The target is the C-terminal domain of a Spo0A-type sporulation initiation factor from an unclassified Caudoviricetes phage.

Target sequence: MNNRDEIKQELIGLGFNVNSKGIAYFIDAIEYIKENTLEWETMTIYEFIAKKHNSTISRVERTMRFAIEPAIKNIQEKYRYYYKINTSKFLNLIRIQMI

Starting nanobody, numbered sequentially along the chain: QVQLVESGGGLVQAGGSLRLSCAASGFTVSSYMMWWYRQAPGKEREWVAAIAPGNGKTWYADSVKGRFTISRDNAKNTVYLQMNSLKPEDTAVYYCNVLIRRNSPYGTDYWGQGTQVTVSA

Co-folded model of the target and the binder:
Amino acid sequence: MNNRDEIKQELIGLGFNVNSKGIAYFIDAIEYIKENTLEWETMTIYEFIAKKHNSTISRVERTMRFAIEPAIKNIQEKYRYYYKINTSKFLNLIRIQMI
Amino acid sequence: QVQLVESGGGLVQAGGSLRLSCAASGFTVSSYMMWWYRQAPGKEREWVAAIAPGNGKTWYADSVKGRFTISRDNAKNTVYLQMNSLKPEDTAVYYCNVLIRRNSPYGTDYWGQGTQVTVSA
């Protein structure tokens, strides 16, 4: 199983819809973070995804915001973070585990 | 005042190599994500390679992985695309691109004029 397949399975396990555009964008975001753990910001990740998919930063942000919704409860349980989860916070929780 | 100027294109036989250059002015290439795109006749423009700001991590489209290498020379403010093992399918106009968000949250895309690469069988 390649790295993208492993990421996809983890996201499905958290409750992401397997058929959504948003899961593909989160896979791209996580790959970006694995390669750039120290110097990234969420807007740069949105740029990376938007350019790869011939989209815009605002469309990518919206798509990812909607895609994370069914997974929020499982994310909170996995990271024991019981506060509001948005895209930026989730990506930061992933980054911290990679340390 | 942002300007991108591509060069290094030409005619080459299949299996050959070319190095494209993108000379940049008006911004520092190491501070922004830099992209190479290509557009073949009758097709949509597609990304080929990218290099991250700062650490310089690179990404490639599947069609060019292992054959193309993006790099940069910060002293010359220039980005390169080394293209090896060229195939006729690589025939296209190659463009470099930067999105600059300095004065806008969504930024402005800047493109060069492009440089023609033609790969003969």
């Amino acid at each position: 199983m390649n790295n993208r397949d492993e990421i996809k399975q983890e996201l499905i396990g958290l409750g992401f819809n397997v058929n959504s555009k948003g899961i593909a964008y989160f896979i791209d975001a996580i790959e970006y973070i694995k390669e750039n753990t120290l110097e990234w910001e969420t807007m740069t990740i949105y740029e990376f995804i938007a350019k790869k998919h011939n989209s815009t930063i605002s469309r990518v942000e919206r798509t990812m915001r909607f895609a994370i919704e069914p997974a929020i409860k499982n994310i909170q349980e996995k990271y024991r973070y019981y506060y509001k989860i948005n895209t930026s916070k989730f990506l930061n929780l992933i980054r911290i585990q990679m340390i | 005042q942002v300007q991108l100027v591509e060069s290094g294109g030409g005619l080459v036989q299949a299996g050959g190599s070319l190095r494209l250059s993108c000379a940049a002015s008006g911004f520092t290439v190491s501070s922004y994500m830099m992209w190479w795109y290509r557009q073949a006749p009758g097709k949509e423009r597609e990304w080929v390679a990218a290099i991250a700001p700062g650490n310089g991590k690179t990404w490639y489209a599947d069609s060019v992985k292992g054959r193309f290498t993006i790099s940069r020379d910060n002293a010359k403010n220039t980005v390169y695309l080394q293209m090896n093992s060229l195939k006729p399918e690589d025939t296209a106009v190659y463009y470099c691109n930067v999105l600059i968000r300095r004065n806008s949250p969504y930024g402005t895309d800047y493109w060069g004029q492009g440089t023609q690469v033609t790969v003969s069988a």

The site spans helices and a connecting loop. Tyr32, Met43 and Phe48 offer nonpolar surface, surrounded by acids (Glu31, Glu35, Glu41, Glu47), lysines (Lys51, Lys52) and polar residues such as Asn36 and Thr44. All structures are computed, and every binding outcome comes from a prediction of the interface, not a measurement. Each candidate mutates the parent, meaning the best binder so far.

The first candidate is Lys57→Leu + Leu99→Phe. In the parent, CDR2's Lys57 forms a salt bridge with target Glu35, and CDR3's Leu99 rests against target Glu47. In the computational screen, the pair is predicted to weaken binding greatly. No reliable pose emerges. Lost charge pairing or crowding by the ring could be responsible.

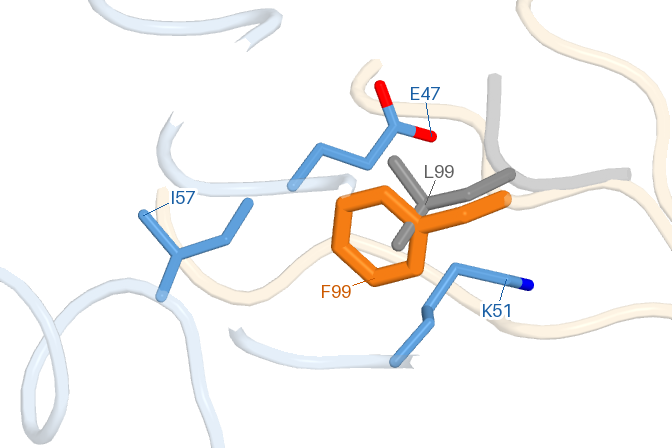
Leu99→Phe near target Glu47, Lys51 and Ile57, with the old side chain gray, the new one orange and target residues blue. Each close-up shows one of several predicted models, with close polar atoms joined by dashes; only those that persist from model to model count as bonds in the text.

Tyr106→Ser replaces a CDR3 ring that lies against target Ser58. Assuming the binder acquires it, the complex is expected to be less stable. The binding geometry becomes uncertain, and serine may be too small and polar to cover this edge of the site.

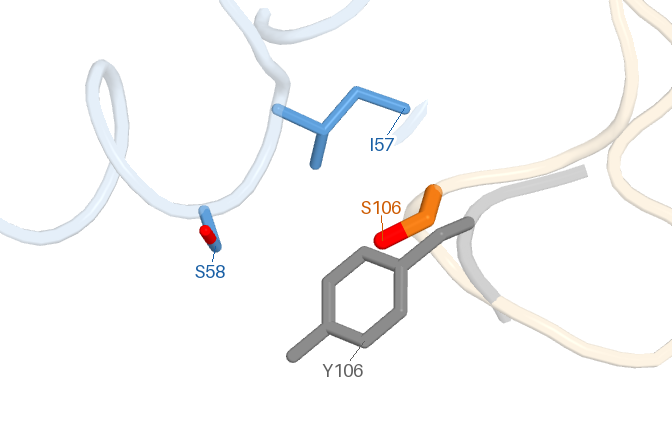
Tyr106→Ser overlaid on the parent's pose, near target Ile57 and Ser58.

Asp109→Ala changes the CDR3 acid that pairs with target Lys51. This form of the binder is predicted to grip the target far less tightly. The model cannot place it with confidence. Alanine offers the lysine no countercharge, so the salt bridge probably anchors the interface.

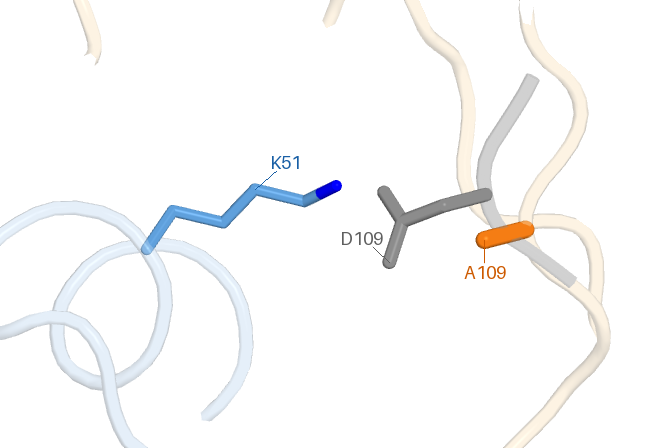
Asp109→Ala beside target Lys51.

Leu99→Lys + Tyr106→Ser alters the binder's contacts with target Glu47 and Ser58, respectively. Under these mutations, the modelled interface becomes much weaker, with no dependable pose. The drop exceeds that for Ser106 alone, suggesting that Lys99 adds harm. Although it could pair with Glu47, its charge would also sit near target Lys51.

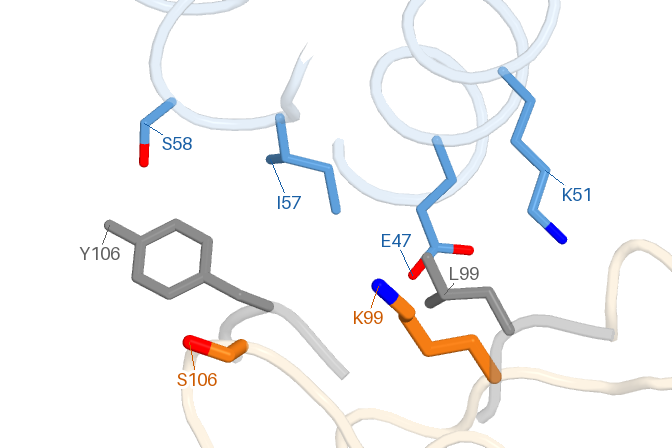
Leu99→Lys + Tyr106→Ser near target Glu47, Lys51, Ile57 and Ser58.

Met33→Ser + Lys57→Leu replaces a CDR1 methionine nestled against target Tyr32 and Phe48, along with the lysine paired with target Glu35. Relative to the parent, the predicted interaction is weaker. The pose is unresolved, and either lost nonpolar packing or the missing salt bridge could explain the result.

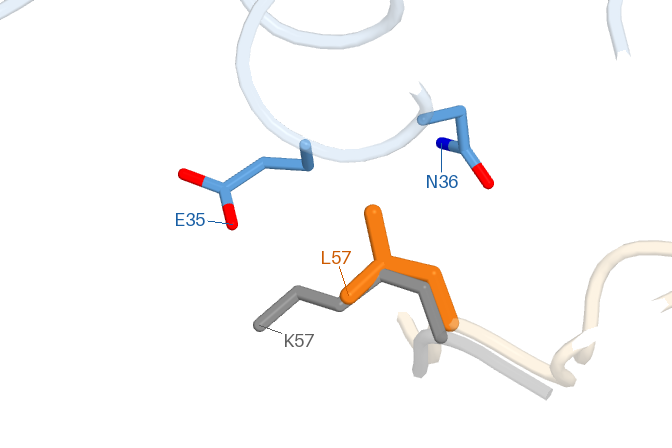
Lys57→Leu near target Glu35 and Asn36.

Arg101→Met + Asp109→Gln neutralizes two CDR3 charges. Arg101 lies on target Met43, hydrogen-bonds to Thr44 and pairs with Glu47, while Asp109 pairs with target Lys51. The screen predicts a large loss of binding, and yields no trustworthy pose. Neither replacement can form a salt bridge, though their separate costs are unknown.

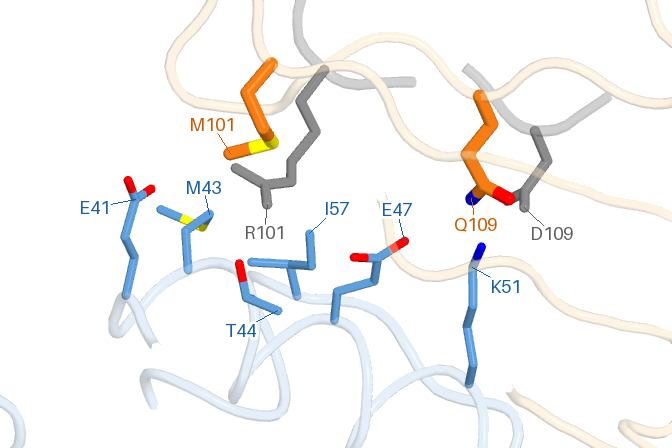
Arg101→Met + Asp109→Gln near target Glu41, Met43, Thr44, Glu47, Lys51 and Ile57.

Pro53→Leu + Arg101→Leu changes a CDR2 proline with no consistent target contact and the arginine spanning target Met43, Thr44 and Glu47. With both in place, the complex is expected to be less stable. Its arrangement is uncertain. Leucine cannot reproduce arginine's polar bonds, but removing the proline may also matter.

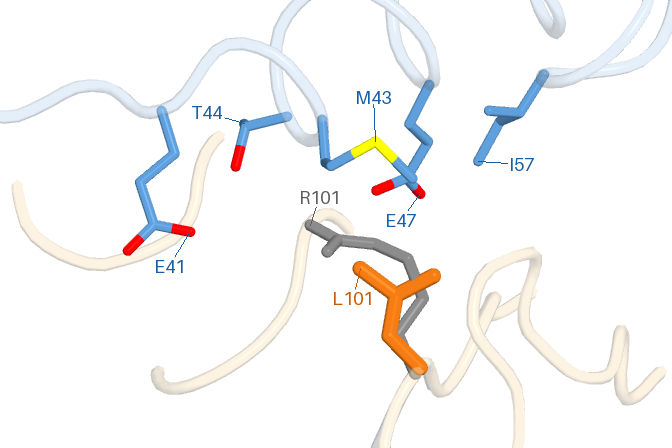
Arg101→Leu near target Glu41, Met43, Thr44, Glu47 and Ile57.

Leu99→Pro acts alone on the binder residue resting against target Glu47. This form is predicted to hold the target far less tightly, and settles into no clear pose. Proline has a shorter reach and lacks a backbone NH, so it may both lose packing and distort the base of CDR3.

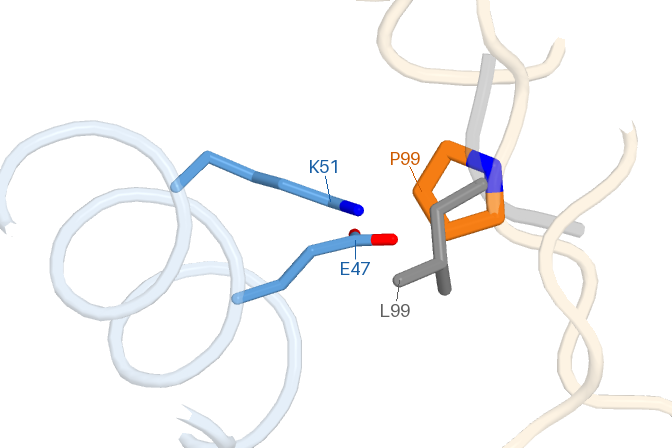
Leu99→Pro near target Glu47 and Lys51.

Lys57→Tyr + Leu99→His puts rings in place of the binder side chains touching target Glu35 and Glu47. Under this pair, the modelled interface weakens, and its geometry is unreliable. Position 99 may prefer leucine's shape and nonpolar character, although the lost Lys57 charge confounds that reading.

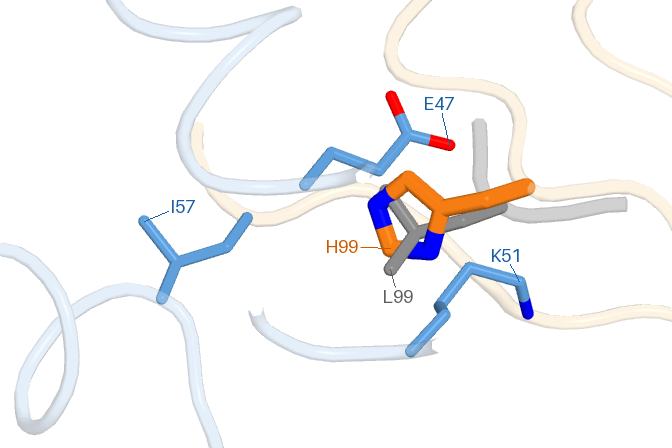
Leu99→His near target Glu47, Lys51 and Ile57.

Pro105→Ser changes a CDR3 residue that only grazes target Met43 and Ile57. Compared with the parent, the computed interaction is weaker. Ser105 makes no lasting contact, and binder Tyr106 leaves target Ser58, although framework Trp47 gains a hydrogen bond to the target's Lys52 backbone. The proline probably helps hold the loop in shape.

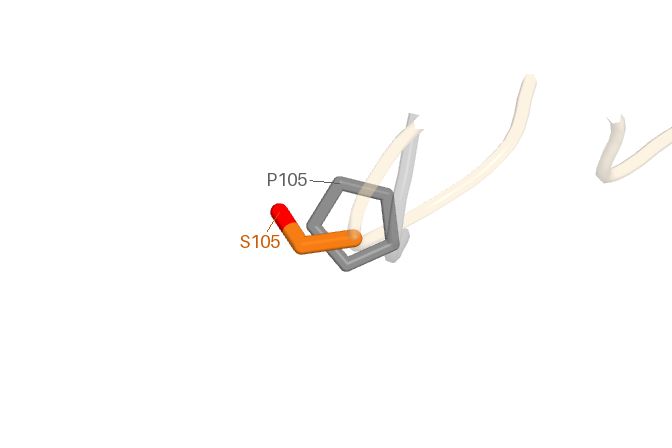
Pro105→Ser, with no target residue close enough to draw.

Tyr32→Ser + Ala52→Ser changes the binder's own Tyr32 in CDR1, which has no regular target contact, and a CDR2 alanine that brushes target Tyr32 and Asn36. The screen predicts stronger binding, and this candidate becomes the parent. Neither serine adds a contact. Elsewhere, binder Pro53 settles on target Thr44, Arg101 pairs with target Glu41 and Tyr106 meets target Met43, while binder Tyr37 loses its hydrogen bond to the target's Lys51 backbone. The benefit may come from repositioned loops, and cannot be assigned to either serine.

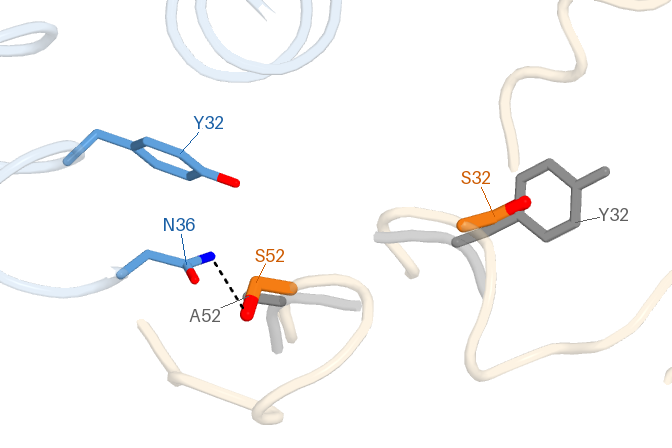
Ala52→Ser + Tyr32→Ser near target Tyr32 and Asn36.

Asn55→Thr + Asp109→Ala replaces CDR2's hydrogen-bond partner for target Asn36 and CDR3's salt-bridge partner for target Lys51. If the binder takes on both, the complex is expected to be much less stable. No convincing pose is found. Ala109 alone was already very costly, so little can be inferred about Thr55.

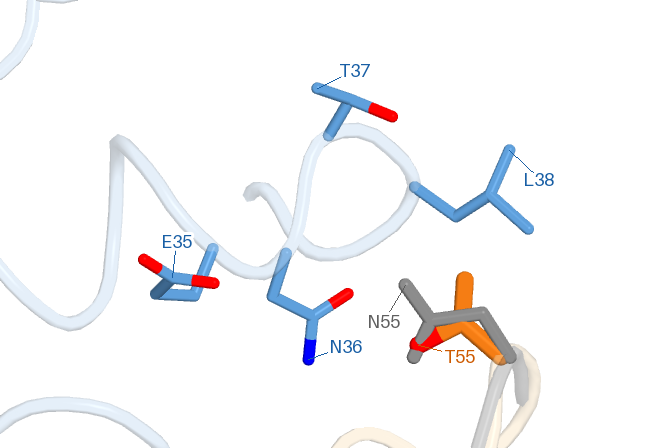
Asn55→Thr overlaid on the parent's pose, near target Glu35, Asn36, Thr37 and Leu38.

Pro53→Glu replaces the proline now resting on target Thr44. The Glu53 form is predicted to grip less tightly. The glutamate hydrogen-bonds to Thr44 and binder Tyr37 regains the target's Lys51 backbone, but binder Trp35 loses a hydrogen bond to target Glu47. In this pose, the new bonds may not repay that loss and the proline's packing.

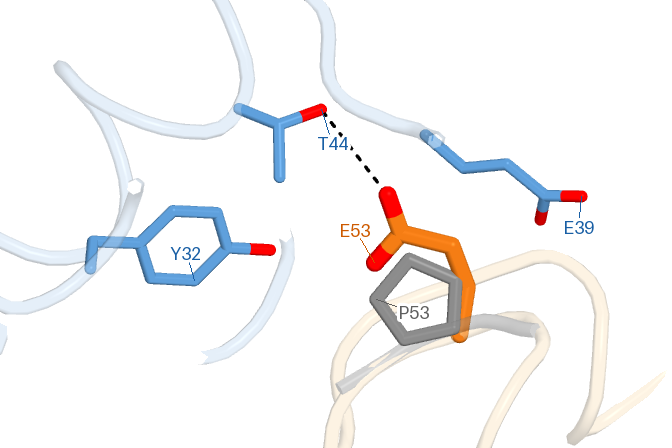
Pro53→Glu near target Tyr32, Glu39 and Thr44.

Met33→Leu changes the CDR1 side chain lying against target Tyr32, Glu47 and Phe48. Under this mutation, the modelled interface becomes stronger, and it is carried forward. Leu33 keeps Glu47 and Phe48 but trades Tyr32 for Thr44. Binder Trp47 and Asn55 gain hydrogen bonds to the target backbone at Lys52 and Glu35, respectively, while Leu99 loses touch with target Ile57. The branched, less flexible leucine plausibly seats the binder better while keeping the patch nonpolar.

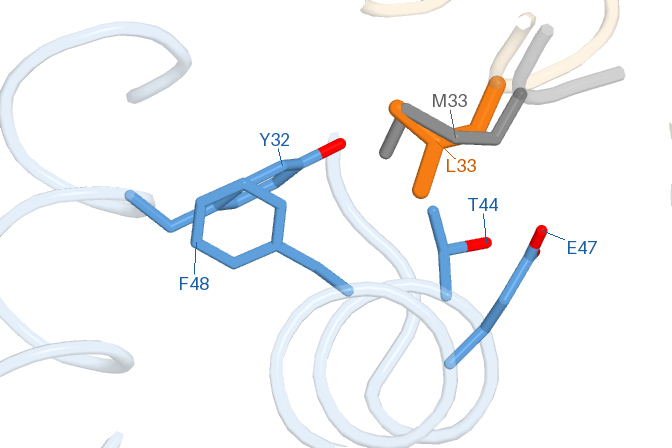
Met33→Leu near target Tyr32, Thr44, Glu47 and Phe48.

Pro53→Glu + Tyr106→Leu alters two residues whose contacts are now marginal: Pro53 with target Tyr32, Asn36 and Thr44, and Tyr106 with target Ile57 and Ser58. Relative to the parent, the predicted interaction is stronger, so both mutations are kept. Glu53 lies against target Tyr32 and hydrogen-bonds to it, while Leu106 remains peripheral. Binder Lys57 gives up packing on target Glu35 and bonds to the Glu31 backbone. Arg101 loses its salt bridge to target Glu47, and Asp109 comes close to that like-charged residue. Glu53's different partner may explain the contrast with its earlier showing, but Leu33 and Leu106 are also new since then.

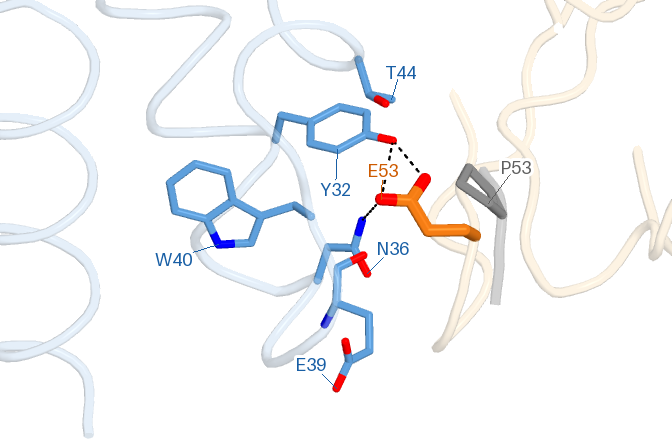
Pro53→Glu near target Tyr32, Asn36, Glu39, Trp40 and Thr44.

Ser52→Thr + Glu53→His changes two CDR2 residues that sit against target Tyr32, with Glu53 also hydrogen-bonded to it. The screen predicts much weaker binding. Thr52 keeps Tyr32 and adds a hydrogen bond to target Asn36, while His53 turns to target Trp40 and the Glu39 backbone. Binder Lys57 and Trp59 pack against target Glu35, but Lys57 releases the Glu31 backbone and Asn55 no longer packs on Asn36. The new contacts apparently cannot replace the old arrangement around target Tyr32, though neither mutation is tested alone.

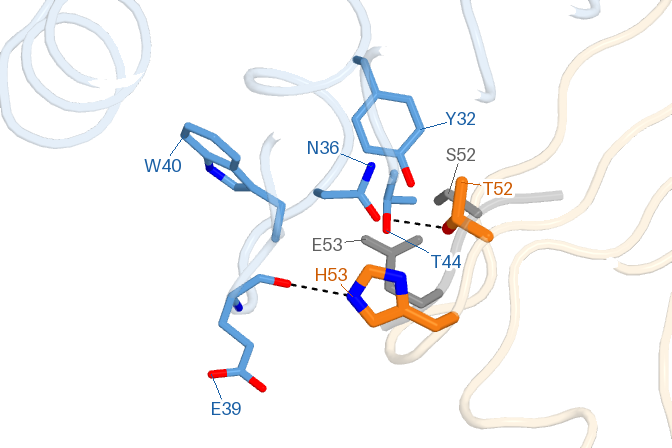
Ser52→Thr + Glu53→His near target Tyr32, Asn36, Glu39, Trp40 and Thr44.

The best design overall carries Tyr32→Ser + Met33→Leu + Ala52→Ser + Pro53→Glu + Tyr106→Leu. It is predicted to bind far better than the start, with a confidently modelled interface.

Final sequence: QVQLVESGGGLVQAGGSLRLSCAASGFTVSSSLMWWYRQAPGKEREWVAAISEGNGKTWYADSVKGRFTISRDNAKNTVYLQMNSLKPEDTAVYYCNVLIRRNSPLGTDYWGQGTQVTVSA

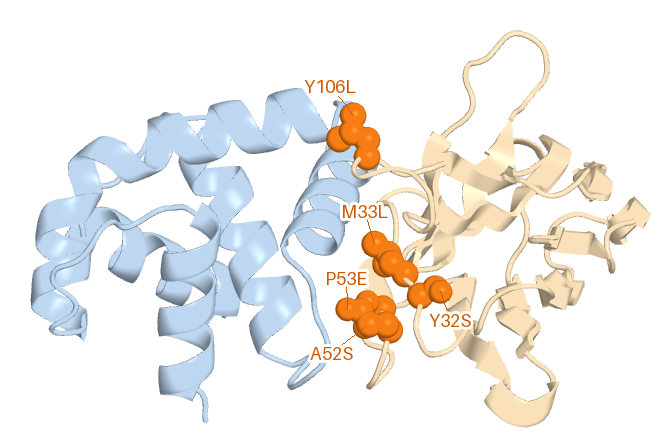
The whole final complex, with the target pale blue, the binder pale orange and side chains that differ from the start as orange spheres.

Against this target, the predictions favor nonpolar packing surrounded by well-placed polar groups. Binder Leu33, Trp35 and Trp59 cover target Phe48, with Leu33 and Trp59 also meeting target Tyr32, and binder Trp47 rests on target Lys52. Leucine is preferred to methionine at position 33. Target Lys51 wants an acid at binder position 109, supported by a hydrogen bond from Asn97.

With less certainty, the models favor Arg101 reaching target Glu41, Met43 and Thr44, and Lys57 and Asn55 bonding along the target's Glu31 to Asn36 stretch. Ser52 and Glu53 suit target Tyr32 in the final setting, although Glu53 does not help in every background. In CDR3, the predictions favor keeping Leu99, Pro105 and a sizeable side chain at 106. They argue against neutralizing Asp109, putting proline or lysine at 99, shrinking 106 to serine, and combining Thr52 with His53.